# Side-chain recognition between a minibinder and a Rap1a immunity protein domain

The target, a Rap1a immunity protein domain-containing protein from Rhodobacterales: MAVTGLAICPQVSLAEGFTGKDFSAWPVESQDSFIQTSVTMAGVVLTQLQPEKSTCIDKWYIGEGRRAERDAYIRETIIAYSNFHPSGTLLAILVEACGSLK

The starting binder, 82 residues long: MEELVKALENAFEKLMKSDLSIEEKILKLFEIFIEKPKAIPDKKERRRFIKANRIVLEKLVKEGKILKTFAEDMIKEMEKYQ

Here is the predicted structure of the unmutated complex.
Amino acid sequence: MAVTGLAICPQVSLAEGFTGKDFSAWPVESQDSFIQTSVTMAGVVLTQLQPEKSTCIDKWYIGEGRRAERDAYIRETIIAYSNFHPSGTLLAILVEACGSLK
Amino acid sequence: MEELVKALENAFEKLMKSDLSIEEKILKLFEIFIEKPKAIPDKKERRRFIKANRIVLEKLVKEGKILKTFAEDMIKEMEKYQ
């Protein structure tokens, strides 16, 4: 997806490229909801495709009481990679934590 | 309600069986569970849509198709918008 955007050209009707810059402008509550929902959806997808990876994500993100630490790391990383789609950044983090997801 | 639940269940199954990448599947799930109900302006219709999605998620847990913890988190997030 080339550069198209509501921030640059308000007439755009196609799905806008969502980036870490857009994410960084959200209220913290919205950032938290996106992170929690995105990890959850990755877990849902992987239950079908690679169940052991879904179990790993569950342990890594929810297990052992480290969710707040994981939220902070994911947020900081998405913001640092401001020109990338946050879902791609999040998947890279999950690969780092749990190995290849394909 | 029954028709909506069947339609959403079918959409989930079709999505999981598709050739889409993991990232694309995640984005489509965002659309189904978060963006689509959030865009429903009528509060009663929105609540009905979210209830149908909750029923689908609970059914998928029973069938062993998703982990219970992920379903619970998804339901909690969806219910913020009803």

The site was largely helical, centred on the target's stretch from Ser33 to Gln48. The binder's second helix lay along the target's Thr37, Met41 and Val45 and reached Ser87 and Leu91, while its fourth helix faced the target's Ser33, Thr40, Asp58 and Arg67.

All structures were computed, and every verdict on binding is a prediction drawn from a modelled interface, not a measurement. Each variant was compared with the baseline, the best design up to that point.

## The second helix and the loop beside Gln48

On a first look, lysine in place of the binder's Ile22 seemed to hurt predicted binding. Isoleucine had rested against the target's Val45, Leu101 and Lys102. Lysine instead touched Leu91 and hydrogen-bonded to the backbone of Lys102, probably a poor trade on such an oily patch.

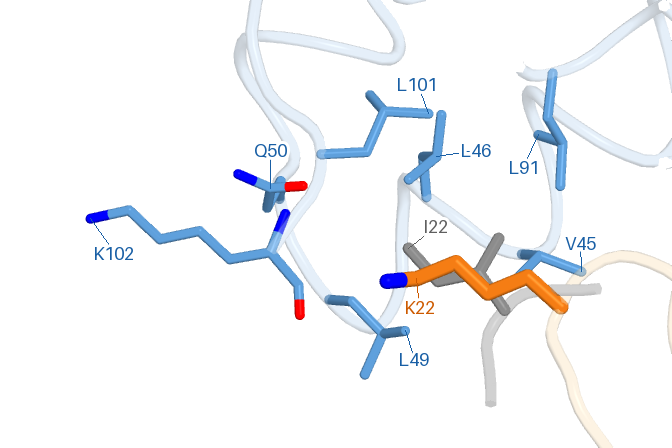
Lysine in place of Ile22 near the target's Val45, Leu91, Leu101 and Lys102, with the old side chain gray, the new one orange and target residues blue. In every panel, a dashed line is a polar contact in that particular model; the text goes by what most predictions agree on, which may be fewer bonds.

In the model, methionine in place of the binder's Lys65, with isoleucine in place of Thr69, left it worse at binding. Position 65 kept its backbone hydrogen bond to the target's Gln48 and added packing there. Isoleucine lay against the target's Asp58 and Ile62 but could not supply threonine's hydrogen bond to Asp58, a plausible cost, although neither swap was tested alone.

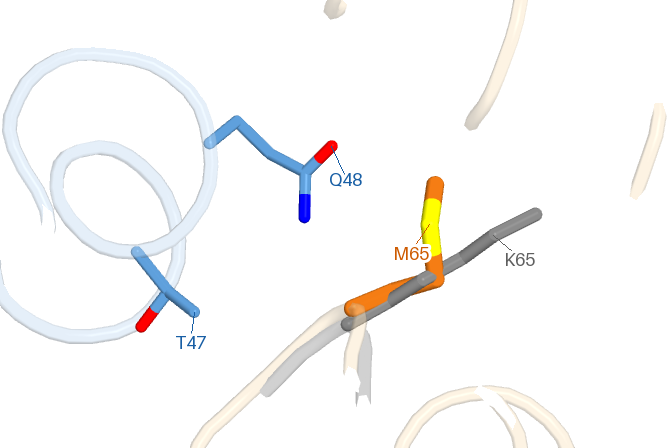
Methionine in place of Lys65, beside the target's Thr47 and Gln48.

With arginine in place of the binder's Ile26 and leucine in place of Phe30, the predicted grip neither tightened nor loosened. Arginine retained contact with the target's Met41 and Ala42 and hydrogen-bonded to Ser38 and Ser87. Leucine touched Met41 but lost the ring's contacts with the target's Phe34, Thr37 and Ser38. Gains and losses may have cancelled.

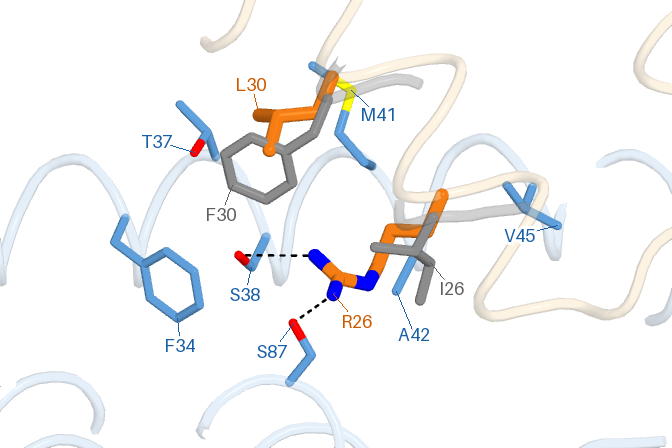
Arginine in place of Ile26 and leucine in place of Phe30, with the target's Phe34, Ser38, Met41 and Ser87.

Methionine in place of the binder's Leu27 seemed neutral for predicted binding. Leucine had only grazed the target's His85 and Ser87, and methionine made no lasting contact, so little was apparently at stake.

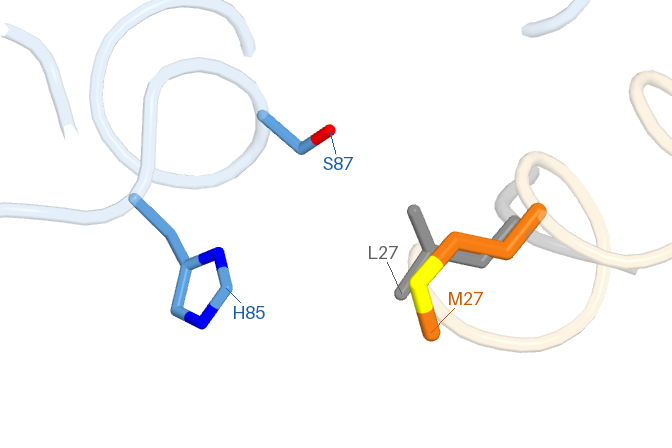
Methionine in place of Leu27, near the target's His85 and Ser87.

Tyrosine in place of the binder's Leu29 appeared to leave it worse at binding in the model. Leucine had fitted against the target's Met41 and Val44. The variant could not be placed reliably, so crowding by the larger, hydroxyl-bearing ring is only a conjecture.

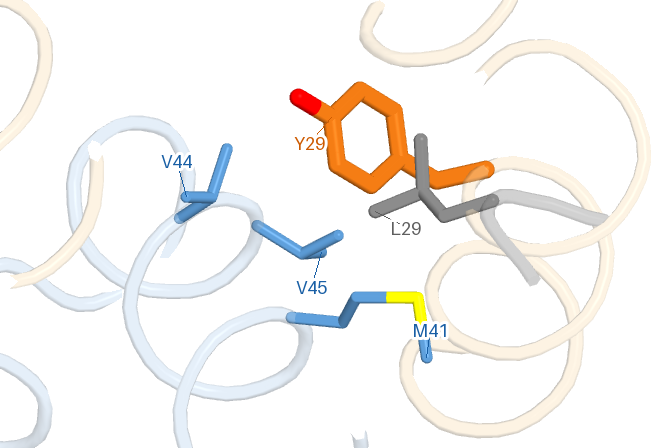
Tyrosine in place of Leu29, by the target's Met41, Val44 and Val45.

## The hollow at Gly43 and the patch at Val45

The predicted grip loosened with leucine in place of the binder's Phe70. The ring had spanned the target's Thr40, Gly43, Ser54, Ile57 and Asp58, and leucine no longer reached Ser54 or Ile57. Glycine, lacking a side chain, leaves a hollow on a helix, which leucine probably filled less completely.

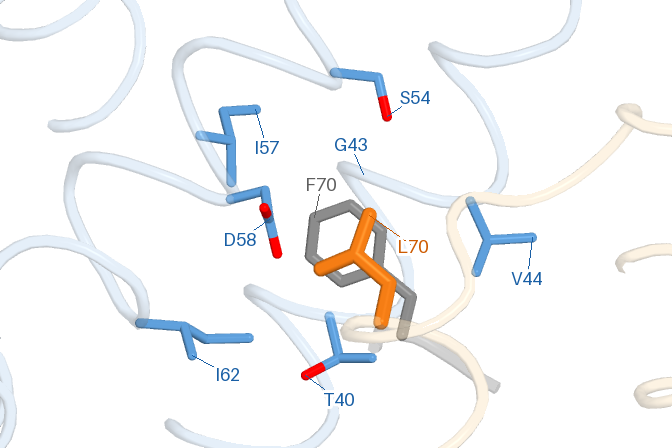
Leucine in place of Phe70, among the target's Thr40, Gly43, Ser54, Ile57 and Asp58.

Threonine in place of the binder's Phe70 seemed to hurt predicted binding severely. No trustworthy arrangement of the complex emerged, but the trend from phenylalanine through leucine to small, polar threonine suggested that this hollow needed nonpolar bulk.

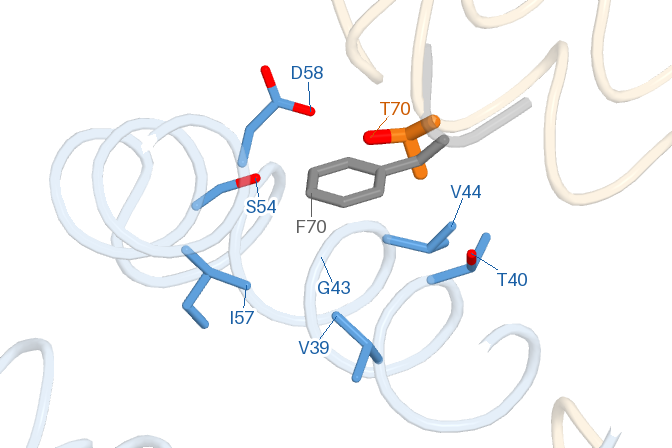
Threonine in place of Phe70, with the target's Thr40, Gly43, Ser54 and Ile57.

In the model, proline in place of the binder's Ile22 made for a poorer binder, whose position on the target was uncertain. Proline has less reach toward the target's Val45 and Leu101 and can distort a helix, and either might have mattered. The starting design remained the baseline.

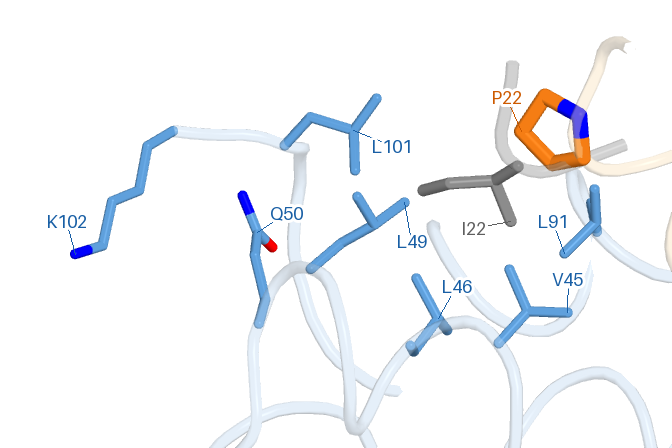
Proline in place of Ile22, near the target's Val45, Leu46 and Leu101.

## The flanks at Arg67, Leu91 and Ser33

With leucine in place of the binder's Asp73, the predicted grip tightened. Aspartate had touched the target's Thr40 and formed a salt bridge with Arg67. Leucine instead met the target's Gln36 and Ile62, while the binder's Thr69 settled against Asp58 and Ile62. The added packing apparently outweighed the lost charge pair, and this variant became the baseline.

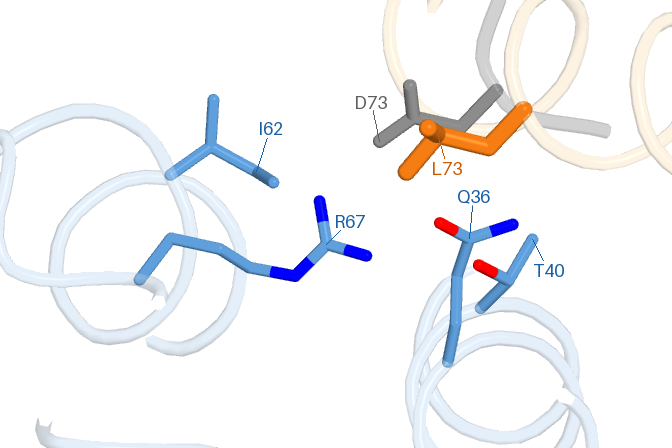
Leucine in place of Asp73, among the target's Gln36, Thr40, Ile62 and Arg67.

Isoleucine in place of the binder's Glu23, together with tyrosine in place of Lys65, seemed to hurt predicted binding. Isoleucine kept contact with the target's Leu91 but lost Ser87 and the hydrogen bond to the backbone of Gly88. Tyrosine preserved the backbone bond to the target's Gln48 and leaned on that residue. Neither swap could be blamed alone.

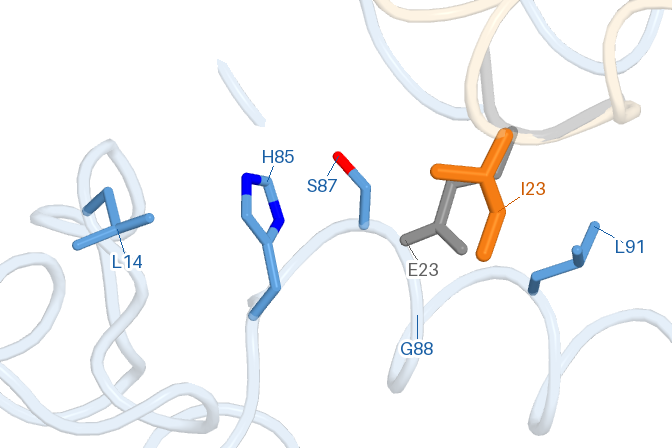
Isoleucine in place of Glu23, beside the target's Ser87, Gly88 and Leu91.

In the model, isoleucine in place of the binder's Glu23 and threonine in place of Ile34 left it far worse at binding. Ile34 had covered the target's Thr37, and threonine offers less nonpolar surface. With no dependable model of the complex, however, the cause stayed open.

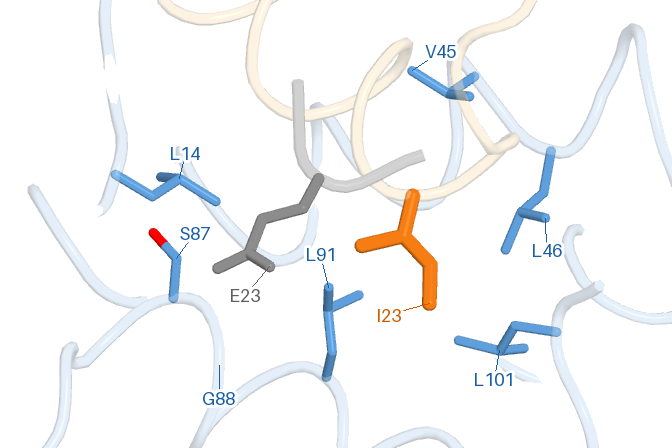
Isoleucine in place of Glu23, with the variant laid onto the earlier design's pose near the target's Ser87, Gly88 and Leu91.

The predicted grip slackened with asparagine in place of the binder's Glu77. Glutamate had only brushed the target's Ser33, Gln36 and Thr37, whereas asparagine hydrogen-bonded to Thr37. Yet the binder's Lys80 lost its bond to Ser33, Leu73 left Gln36 and Thr69 left Ile62. The new bond apparently came at its neighbours' expense.

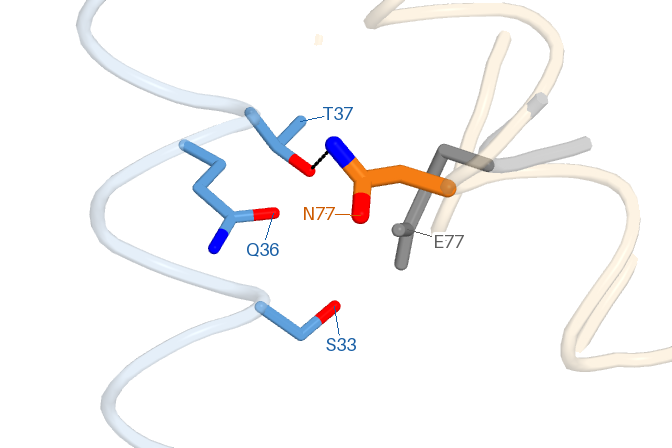
Asparagine in place of Glu77, facing the target's Ser33, Gln36 and Thr37.

## The central helix and its edges

Arginine in place of the binder's Phe12, with valine in place of Ile22, seemed to hurt predicted binding greatly. Arginine exchanged contact with the target's Val44 for a hydrogen bond to Gln48, and valine touched Leu46 instead of Leu101 and Lys102. The binder's Leu29 and Phe30 also shed contacts, suggesting that the pair had unsettled the hydrophobic centre.

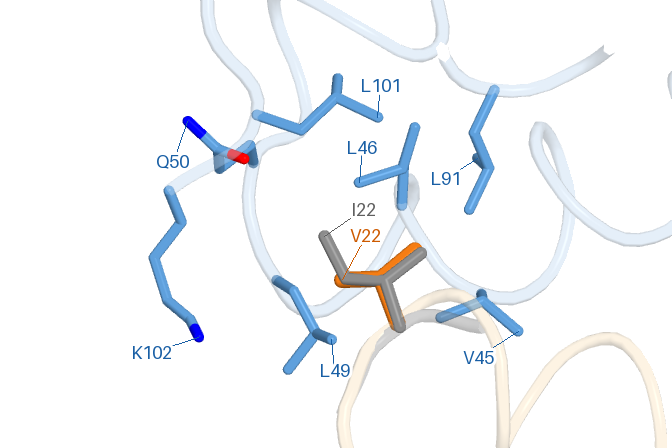
Valine in place of Ile22, near the target's Val45, Leu46, Leu101 and Lys102.

In the model, serine in place of the binder's Thr69 and glutamine in place of Met74 left it better at binding. Serine kept the hydrogen bond to the target's Asp58 with less packing, and glutamine stayed against Met41 while leaving Thr40. Elsewhere some contacts lapsed, but the binder's Ile26, Leu27 and Phe33 gained the target's Ser38, His85 and Met41, respectively. This resettling may explain the gain, and both swaps entered the baseline.

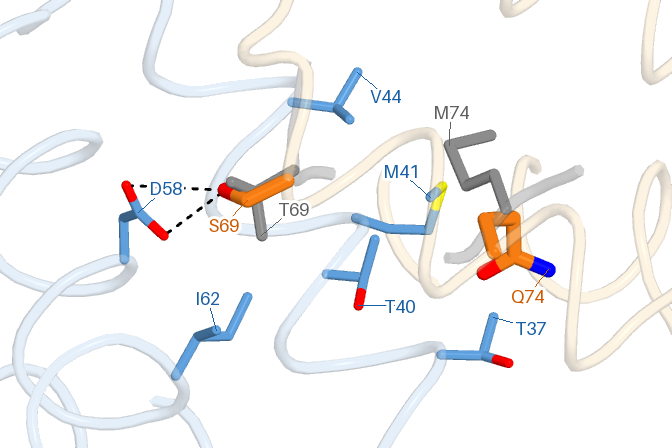
Serine in place of Thr69 and glutamine in place of Met74, with the target's Thr40, Met41, Asp58 and Ile62.

The predicted grip was essentially unchanged with alanine in place of the binder's Glu23. Glutamate had lain against the target's Ser87 and Leu91, which alanine scarcely reached. Those contacts apparently contributed little, so their loss alone was unlikely to explain the earlier Ile23 variants.

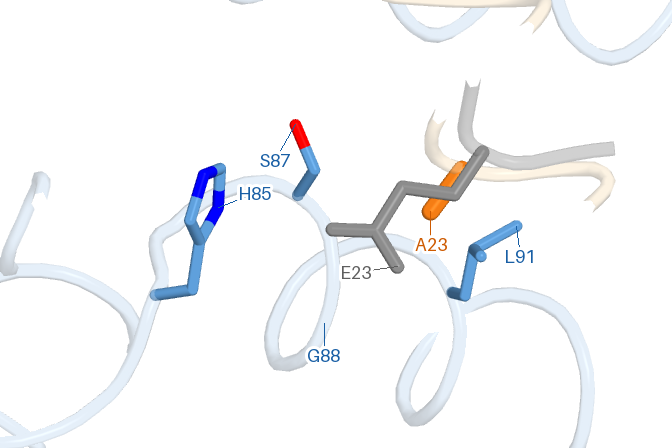
Alanine in place of Glu23, near the target's Ser87, Gly88 and Leu91.

Histidine in place of the binder's Phe30, with phenylalanine in place of Gln74, seemed to weaken predicted binding. Histidine hydrogen-bonded to the target's Thr37 and Ser38 and touched Met41, but lost Phe34. Phe74 met Met41 as glutamine had, while the binder's Phe33 lost that contact and Tyr81 lost its bond to the target's Ser33. Burying a polar ring may have been costly, though the swaps were not separated.

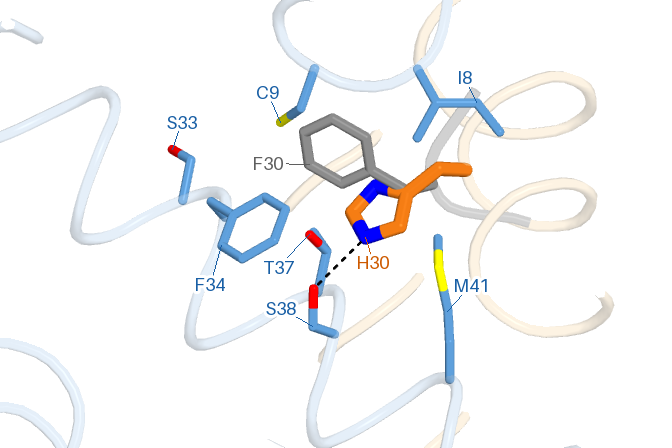
Histidine in place of Phe30, among the target's Phe34, Thr37, Ser38 and Met41.

## Around Gln36 and Ala42

In the model, aspartate in place of the binder's Leu73 improved binding, and the restored residue joined the baseline. Leucine had touched the target's Ile62 and Arg67, with a backbone bond to Gln36. Aspartate kept Ile62, regained Thr40 and the Arg67 salt bridge, and hydrogen-bonded to Gln36, as the binder's Gln74 now did too. The reversal suggested that the preference at position 73 depended on its neighbours, now Ser69 and Gln74.

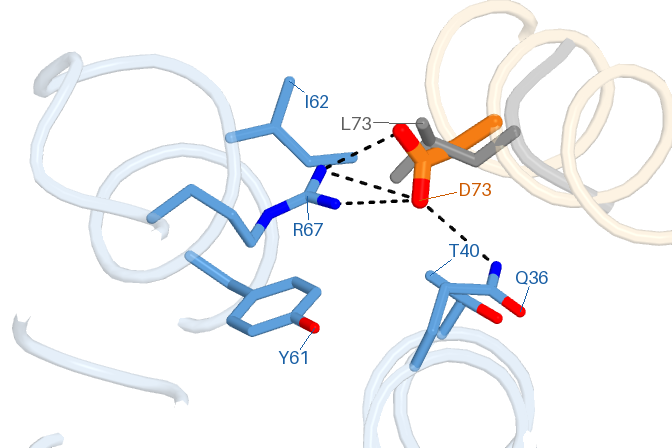
Aspartate in place of Leu73, among the target's Gln36, Thr40, Ile62 and Arg67.

With isoleucine in place of the binder's Glu23 and tyrosine in place of Glu77, the predicted grip loosened sharply. Isoleucine again held the target's Leu91 but not Ser87. Tyrosine touched the target's Ser33 without glutamate's hydrogen bond and lost Gln36. The binder's Lys38 also lost its bond to the target's Ser30, so a disturbed polar edge may have contributed.

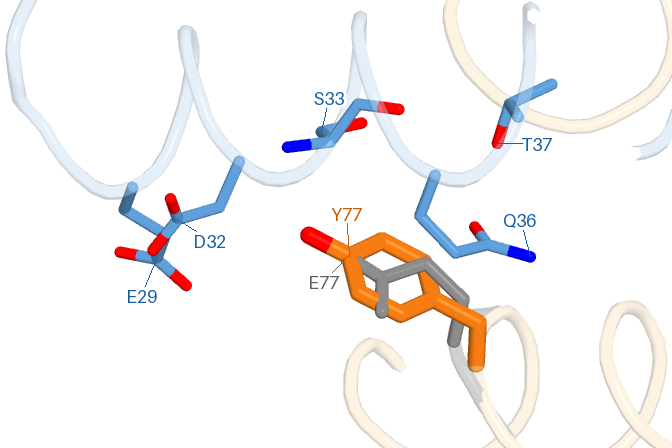
Tyrosine in place of Glu77, near the target's Ser33, Gln36 and Thr37.

Valine in place of the binder's Ile26, with serine in place of Leu67, seemed to help predicted binding. Valine preserved the contacts with the target's Ser38, Met41 and Ala42, while serine nearly withdrew from Asp58. The binder's Ile22 gained the target's Leu46, and Asp73 added a backbone bond to Gln36. Smaller side chains may have allowed closer seating, and both were kept.

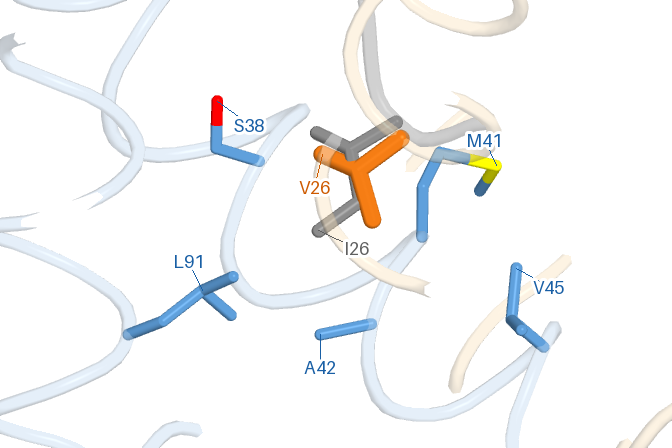
Valine in place of Ile26, against the target's Ser38, Met41 and Ala42.

## The assembled interface

That last variant was the best overall, with a confidently modelled interface and far better predicted binding than the start. It differed by Val26, Ser67, Ser69 and Gln74.

Its sequence: MEELVKALENAFEKLMKSDLSIEEKVLKLFEIFIEKPKAIPDKKERRRFIKANRIVLEKLVKEGKISKSFAEDQIKEMEKYQ

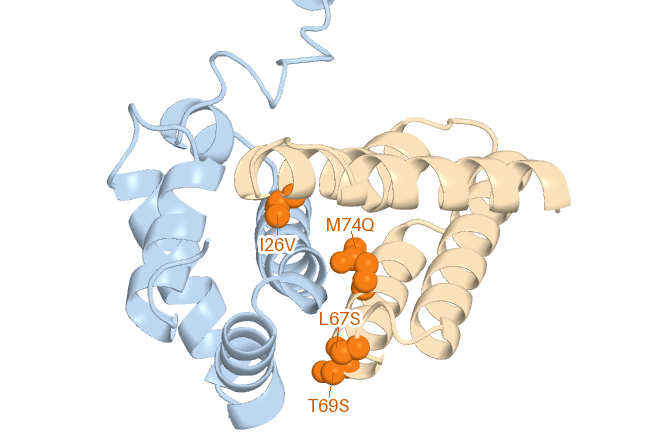
The whole final complex, with the target pale blue, the binder pale orange and side chains that differ from the start shown as orange spheres.

The predictions favored a hydrophobic centre. The clearest need was a large nonpolar side chain, best met by phenylalanine, at binder position 70, over the target's Gly43 and Ile57. They also favored the binder's Ile22 against the target's Val45 and Leu101, and Leu29 against Met41. The binder's Phe12, Val26, Phe30 and Ile34 completed this surface, though their separate contributions were not established.

Around that centre, the predictions favored matched polar groups: the binder's Ser69 bonding to the target's Asp58, Gln74 to Gln36, Thr37 and Thr40, and Glu77 to Ser33. In that company, the binder's Asp73, paired with the target's Arg67, was preferred to leucine. Binder positions 23 and 27 tolerated alanine and methionine, respectively.

The predictions argued against shrinking the binder's Phe70, placing lysine or proline at 22, tyrosine at 29 or asparagine at 77. Isoleucine at 23 was suspect, although never tried alone. Above all, they discouraged giving up established packing for the sake of a new hydrogen bond.